The binder covers a mostly helical face of an acyl carrier protein from Myxococcus, where valine and leucine side chains sit among acidic ones, with loops on either side. The binder itself is a 94-residue minibinder built from strands and helices.

Target sequence: MTDEQIRGVVHQSIVRVLPRVRSNEIAGHLNLRELGADSVDRVEILTSILDSLRLQKTPLAKFADIRNIDALVAFLAGEVAGG

Starting binder: MKDILKELEKMGGKEVLDYVKSLLASFTKRVEIKNGHPYVVKSNEDFNFIFYKRNSDWILIVELKADDDDDDDVESVAFYIDDDDYVEEVLKNN

Structure prediction before any mutation:
């Protein structure tokens, strides 16, 4: 999977959970809270992404230090490649 | 506090639930539904503890109350809890 395909999954998952967010508004420097996600929304977005990438049960604590969407895509790319 | 969340990140989800159980005596409780899934929030002075059942998984979210900051960090961490019966016992008894 390419980084662009992973970014597409991330965008689709965000829009699904936060329907007021448009895909073109998801700038890589933003974090999920800046897009309007609360803590439950963040968990739902992350678990939806992991389901789509077939990375179910990745420990959620691994996402605690991820600062923005670009970092999230990079982390997920590493998980897809390494795992 | 970030230090507290970082210490919790090193723990397993059951250990975190043990910690949360020790704090529950002073919690307020509310029940909400979000994303089609019900969740229970237990709060004390410092924390919101969110028990979120997604499909067949229990997820515990430990969220610091953001009463003194407007920084953008989520101030929360999340854990899968494998022991459904223990989660339900904790929620039933507190």
């Amino acid at each position: 999977m390419t980084d662009e395909q992973i970014r597409g999954v991330v965008h689709q998952s965000i829009v699904r959970v936060l329907p007021r967010v448009r895909s073109n508004e998801i700038a890589g420097h933003l974090n999920l809270r800046e897009l309007g996600a609360d803590s439950v929304d963040r968990v739902e977005i992350l678990t939806s992404i992991l389901d789509s990438l077939r990375l179910q049960k990745t420990p959620l604590a691994k996402f605690a230090d991820i600062r923005n969407i670009d970092a999230l895509v990079a982390f997920l790319a590493g998980e897809v490649a390494g795992g | 506090m970030k230090d507290i969340l970082k210490e919790l990140e090193k723990m397993g989800g059951k250990e975190v639930l043990d910690y949360v159980k020790s704090l529950l005596a002073s919690f307020t409780k509310r029940v909400e539904i979000k994303n089609g899934h019900p969740y229970v929030v237990k709060s004390n002075e410092d924390f919101n503890f969110i028990f979120y059942k997604r499909n067949s998984d229990w997820i515990l979210i430990v969220e610091l109350k953001a009463d003194d900051d407007d920084d953008d960090d989520v101030e929360s961490v999340a854990f899968y809890i494998d022991d459904d019966d223990y989660v339900e016992e904790v929620l039933k008894n507190n």

Every structure and outcome here is a computed prediction, with no experiment behind it. Each step changes the best design so far, initially the starting binder.

Problem: What does Tyr52His + Arg54Ser do on the binder's third strand?

Solution: Predicted binding is greatly reduced. Tyr52 and Arg54 both engaged the target's Glu44, with the arginine also reaching target Thr47 and Asp51. The shorter replacements may fail to sustain that network, but the variant has no reliable pose to inspect.

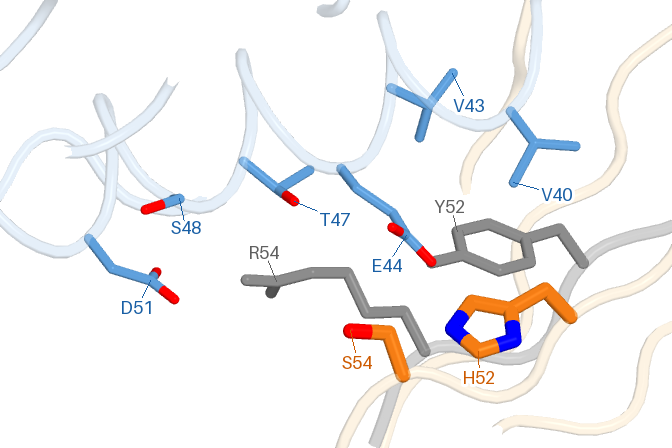
Tyr52His + Arg54Ser, with old side chains in gray, new ones in orange, and target residues including Glu44, Thr47 and Asp51 in blue. Dashes in these pictures mark polar contacts in a single prediction; the text counts only contacts that most of the models share.

Problem: How does Lys34Asn + Tyr39Leu + Ala78Tyr fare?

Solution: The predicted effect is strongly negative, and the binder's placement becomes uncertain. Lys34 paired with target Asp38 and Asp41, while Tyr39 and Ala78 rested on target Val40 and Leu60, respectively. Lost charge and crowding by the new tyrosine are both plausible causes.

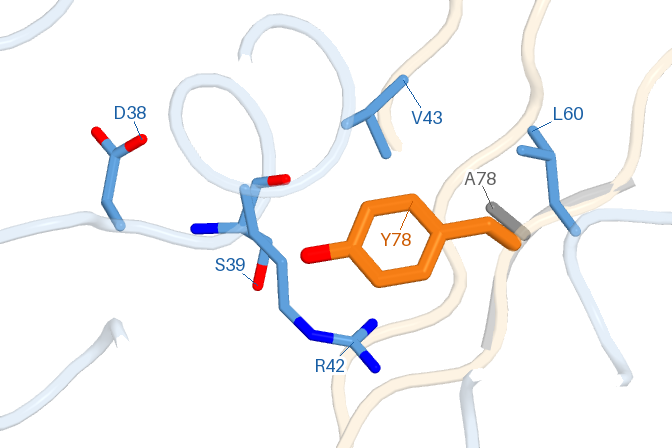
Ala78Tyr, overlaid on the earlier pose, near target Arg42, Val43 and Leu60.

Problem: What follows from Asn35Val + Tyr52Val + Ile61Phe?

Solution: Predicted binding is much weaker, with no trustworthy pose. Asn35 and Tyr52 met target Glu44, to which valine side chains cannot hydrogen-bond. Ile61 nestled against target Ser39, Val40 and Val43, where a rigid ring may not fit.

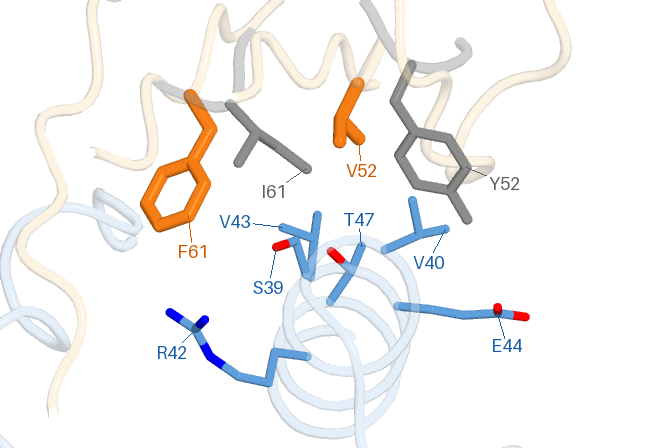
Tyr52Val + Ile61Phe beside target Val40, Val43 and Glu44.

Problem: What happens with Tyr19Lys + Asp57Arg?

Solution: Predicted binding is improved, and both changes carry forward. On the fourth strand, Arg57 trades the aspartate's salt bridge to target Lys57 for a hydrogen bond to the backbone of target Gln56. Binder Val77 and Phe79 settle onto target Ala64 and Ala61, while Asn35 leaves target Glu44. The binder's helical position 19 has no lasting contact either way, though it could contribute indirectly.

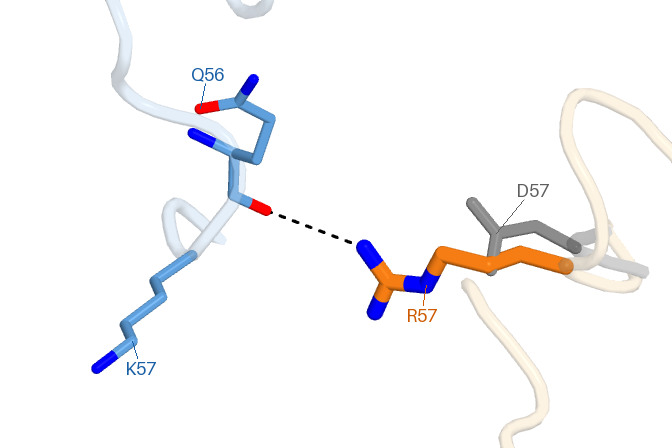
Asp57Arg next to target Gln56 and Lys57.

Problem: How does the design respond to Arg54Lys + Ile59Val?

Solution: Predicted binding is reduced. Lys54 keeps the salt bridge to target Glu44 but loses the one to Asp51. Val59, a carbon smaller than isoleucine, still meets target Val43 but no longer Leu60. Shorter reach at either position could be responsible.

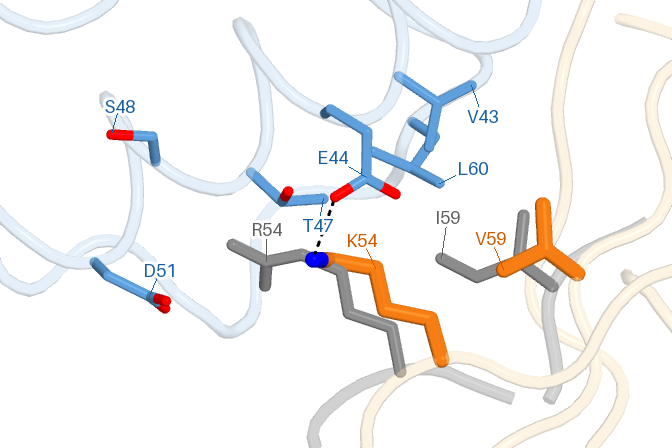
Arg54Lys + Ile59Val facing target Val43, Glu44, Asp51 and Leu60.

Problem: What is the effect of Lys34His + Arg54Asn?

Solution: The predicted effect is negative. His34 hydrogen-bonds to target Asp41, and Asn54 to target Glu44 and Thr47, but both positions give up their salt bridges. This acidic surface seems to prefer positive charges to largely neutral polar groups.

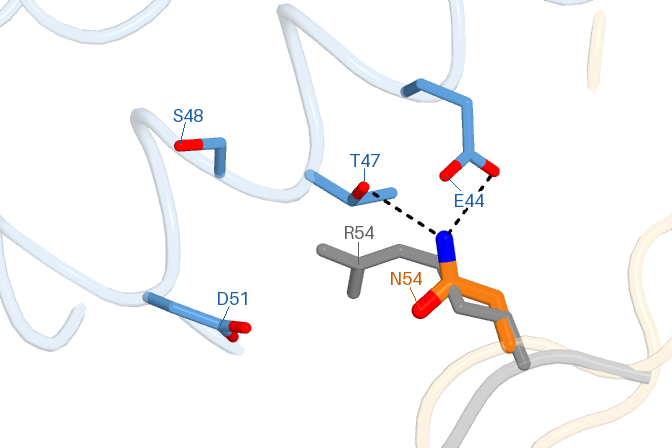
Arg54Asn with target Glu44, Thr47 and Asp51.

Problem: Where does Lys34Arg + Tyr80Trp lead?

Solution: Predicted binding is stronger, making this the best design so far. On the first strand, Arg34 preserves the pairing with target Asp38 and Asp41. On the fifth, Trp80 keeps the tyrosine's contact with target Leu60, extends to Thr47 and hydrogen-bonds to the backbone of Thr58. Its broader ring and NH donor offer a likely explanation, although the arginine may share the credit.

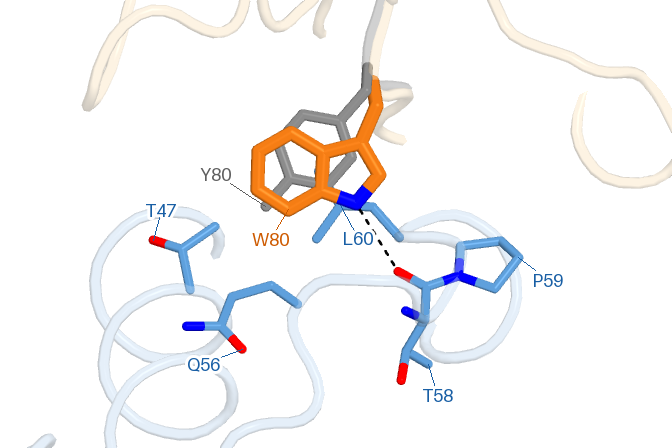
Tyr80Trp among target Thr47, Thr58 and Leu60.

Problem: What comes of Met1Leu + Ile59Val?

Solution: Predicted binding is sharply reduced. Val59 again loses target Leu60, while the binder's first residue has no stable contact before or after. Looser hydrophobic packing may contribute, but the contacts hardly explain so large a drop.

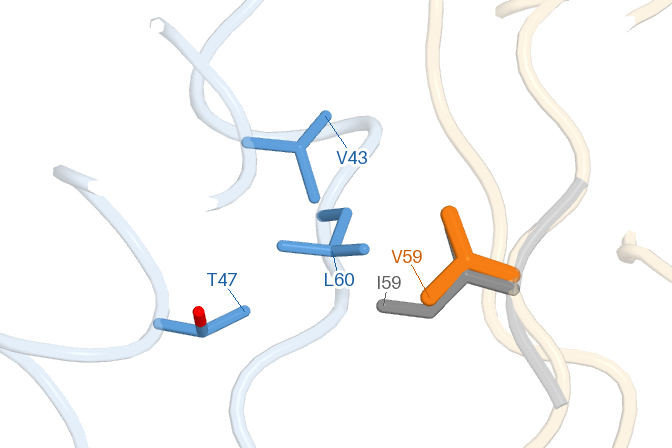
Ile59Val near target Val43, Thr47 and Leu60.

Problem: And Met1Leu + Ser76Ala?

Solution: The predicted effect is strongly negative. Ser76, on the fifth strand, hydrogen-bonded to target Ser39; alanine lacks the hydroxyl and only grazes that serine and target Arg42. Leu1 again holds no contact, but appears in both this large drop and the previous one, so the alanine cannot be singled out.

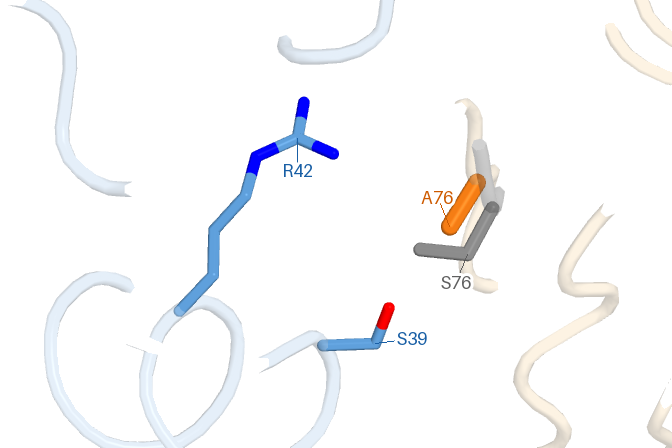
Ser76Ala beside target Ser39 and Arg42.

Problem: How does Ile50Leu + Asp73Glu turn out?

Solution: Predicted binding is weaker. In a binder loop, Glu73 gains contact with target Arg33, but Leu50 only brushes target Val40, where isoleucine sat firmly. Binder Arg34 and Arg54 also lose salt bridges to target Asp41 and Glu44, respectively. Moving a side chain's branch point may unsettle the surrounding fit.

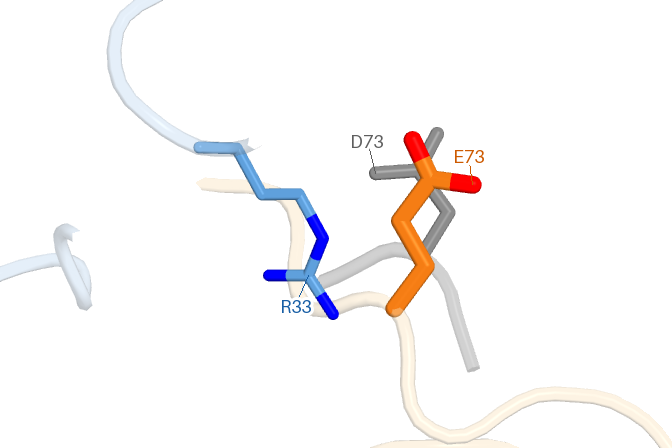
Asp73Glu alongside target Arg33.

Problem: What does Lys6His + Ser76Pro + Trp80Tyr do?

Solution: Predicted binding is reduced. His6 drops the lysine's salt bridge to target Asp65, Pro76 replaces the hydrogen bond to target Ser39 with packing, and Tyr80 retains only target Leu60. New salt bridges from binder Glu75 to target Arg33 and Arg42 apparently cannot compensate.

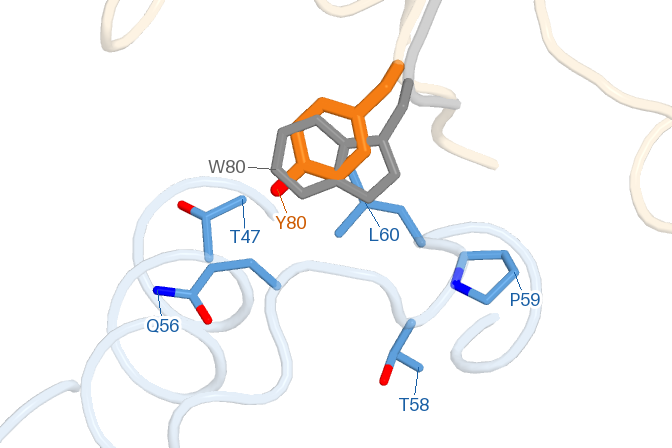
Trp80Tyr with target Thr47, Thr58 and Leu60.

Problem: What about Tyr39Leu + Arg54Lys + Asn55Gly?

Solution: Predicted binding is essentially unchanged, and the changes are not kept. Leu39 covers target Val40 as tyrosine did. Lys54 still pairs with target Glu44, although binder positions 54 and 55 both lose touch with target Asp51. Lysine thus looks tolerable, which points suspicion toward the valine in Arg54Lys + Ile59Val.

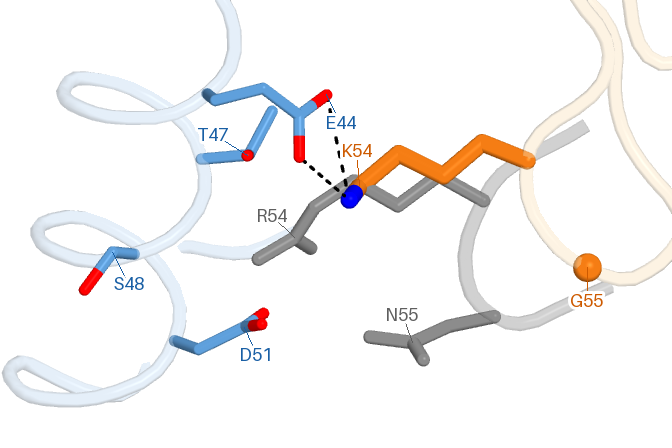
Arg54Lys + Asn55Gly near target Glu44, Thr47 and Asp51.

Problem: How does Arg34Met + Ile61Ala affect the design?

Solution: Predicted binding is far weaker, and no dependable pose emerges. Methionine cannot reproduce the arginine's salt bridges to target Asp38 and Asp41. Alanine probably leaves a gap where isoleucine covered target Val40 and Val43. Either loss could matter.

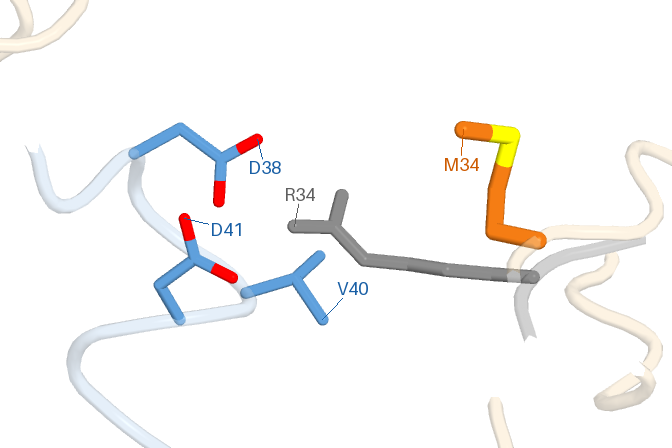
Arg34Met, overlaid on the earlier pose, by target Asp38, Val40 and Asp41.

Problem: What results from Tyr39Phe + Asn55Ile + Asp73Asn?

Solution: The predicted effect is large and negative. Phe39 still rests on target Val40, Ile55 loses a faint contact with target Asp51, and Asn73 newly skims target Arg33 and Arg67. These small differences do not account for the result.

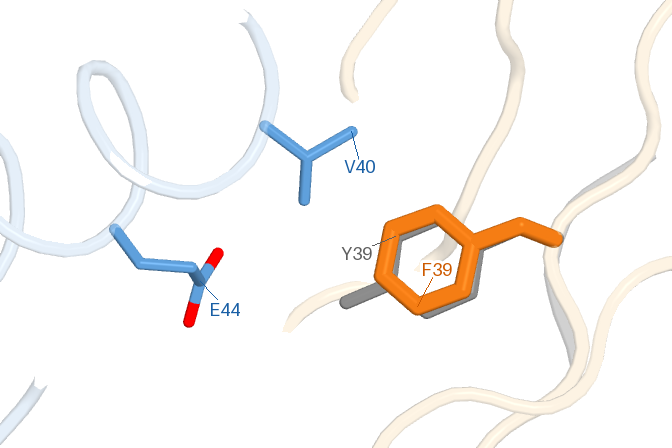
Tyr39Phe beside target Val40 and Glu44.

Problem: How does Asn55Lys + Phe79Leu fare?

Solution: Predicted binding is greatly reduced, even though Lys55 forms a salt bridge with target Asp51. Leu79 makes only glancing contact where phenylalanine lay against target Ala61. Binder Val77 also loses that alanine, and Lys6 loses target Asp65. Poorer packing along the fifth strand may outweigh the new charge pair.

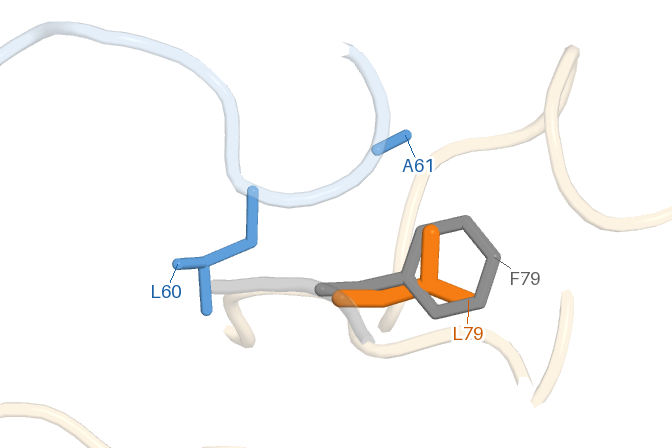
Phe79Leu next to target Leu60 and Ala61.

Problem: What does Asp46Glu + Asp72Lys + Val74Tyr do in the binder's loops?

Solution: The predicted effect is positive, and all three changes are kept. Lys72 gives up the aspartate's salt bridge to target Arg33 and lies against target Gly36 and Asp38. Both Lys72 and Tyr74 hydrogen-bond through their backbones to target Arg42, whereas Val74 scarcely met the target. Binder position 46 remains without a steady contact. A better-seated loop, with less negative charge near target Asp38, is a reasonable interpretation.

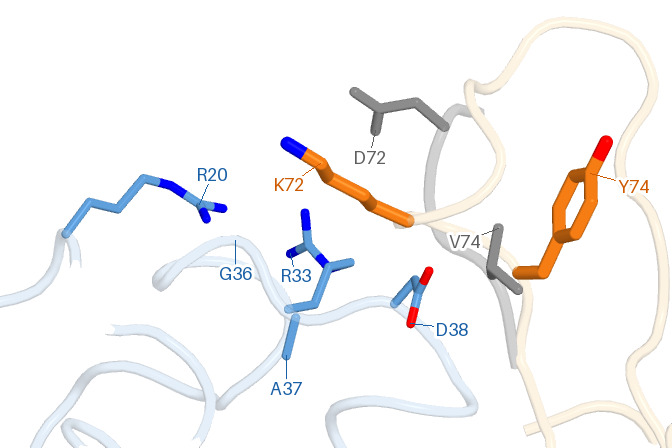
Asp72Lys + Val74Tyr, with the old binder overlaid on the new pose, near target Arg33, Gly36 and Asp38.

Problem: What happens with Tyr52Phe + Arg54Lys?

Solution: Predicted binding is about the same, so the best design so far stands. Without its hydroxyl, binder position 52 exchanges a hydrogen bond to target Glu44 for packing against Val43. Lys54 holds target Glu44 and Thr47 but releases Asp51, which binder Asn55 now hydrogen-bonds to. These trades may roughly cancel.

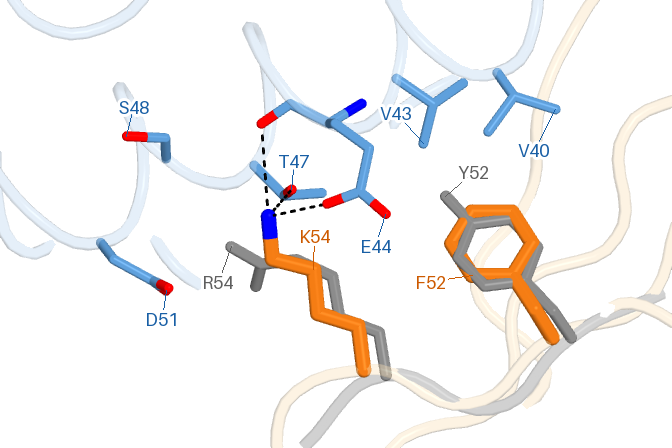
Tyr52Phe + Arg54Lys facing target Val43, Glu44, Thr47 and Asp51.

Problem: How does Met1Leu + Ile59Val behave with the altered loops in place?

Solution: Once more, predicted binding is much weaker. Met1 has come to rest on target Ala64, a contact leucine loses, and Val59 again falls short of target Leu60. The binder loop's backbone bonds to target Arg42 also disappear. Every variant containing either change has done worse, but neither is tested alone.

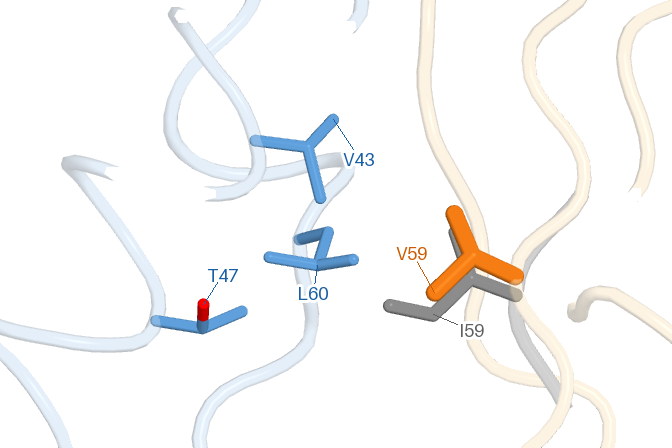
Ile59Val with target Val43, Thr47 and Leu60.

Problem: What is the effect of Arg54Gln + Arg57Ala + Glu63Asn?

Solution: Predicted binding is reduced. Neutral Gln54 holds target Thr47 but forfeits the salt bridges. Ala57 loses the backbone of target Gln56, and Asn63 loses the glutamate's hydrogen bond to target Ser39. The binder shifts position, suggesting that these polar contacts together help align it.

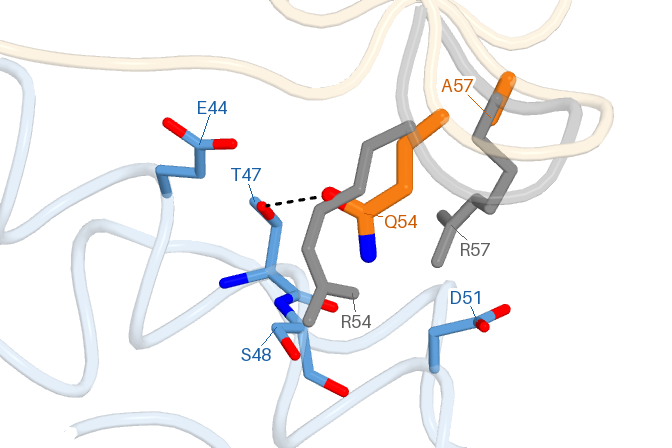
Arg54Gln + Arg57Ala, with the old binder overlaid on the new pose, near target Glu44, Thr47 and Asp51.

The best design overall carries Tyr19Lys + Lys34Arg + Asp46Glu + Asp57Arg + Asp72Lys + Val74Tyr + Tyr80Trp. Its predicted binding is far stronger than the starting binder's, and its interface is modelled with confidence.

Final binder: MKDILKELEKMGGKEVLDKVKSLLASFTKRVEIRNGHPYVVKSNEEFNFIFYKRNSRWILIVELKADDDDDKDYESVAFWIDDDDYVEEVLKNN

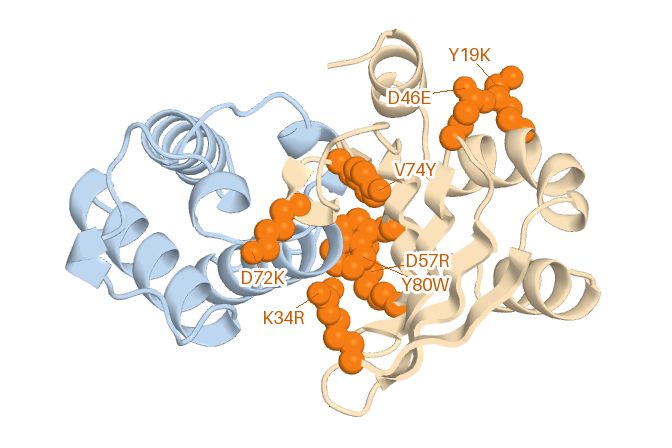
The final complex, with the target in pale blue, the binder in pale orange and side chains that differ from the start as orange spheres.

Against this target, the predictions favor a closely fitted hydrophobic center. Binder Ile50, Ile59 and Ile61 cover target Val40, Val43 and Leu60, while Val77, Ala78 and Phe79 line the target stretch from Leu60 to Ala64. At binder position 80, tryptophan supplies both a broad ring and a hydrogen bond.

Around that center, they favor long, positive side chains: at binder position 34 for target Asp38 and Asp41, and at 54 for target Glu44, where arginine also reaches Asp51 but lysine can suffice. Hydrogen bonds complete the fit, from binder Glu63 and Ser76 to target Ser39, from Arg57 to the backbone of target Gln56, and from the loop around Lys72 to target Arg42.

Since the changes all come in groups, the cautions are inferences. The predictions argue against neutralizing binder position 34 or 54, shrinking or reshaping the central isoleucines, swapping Met1 for leucine, removing the Ser76 hydroxyl, or giving up aromatic packing for an extra salt bridge at the edge.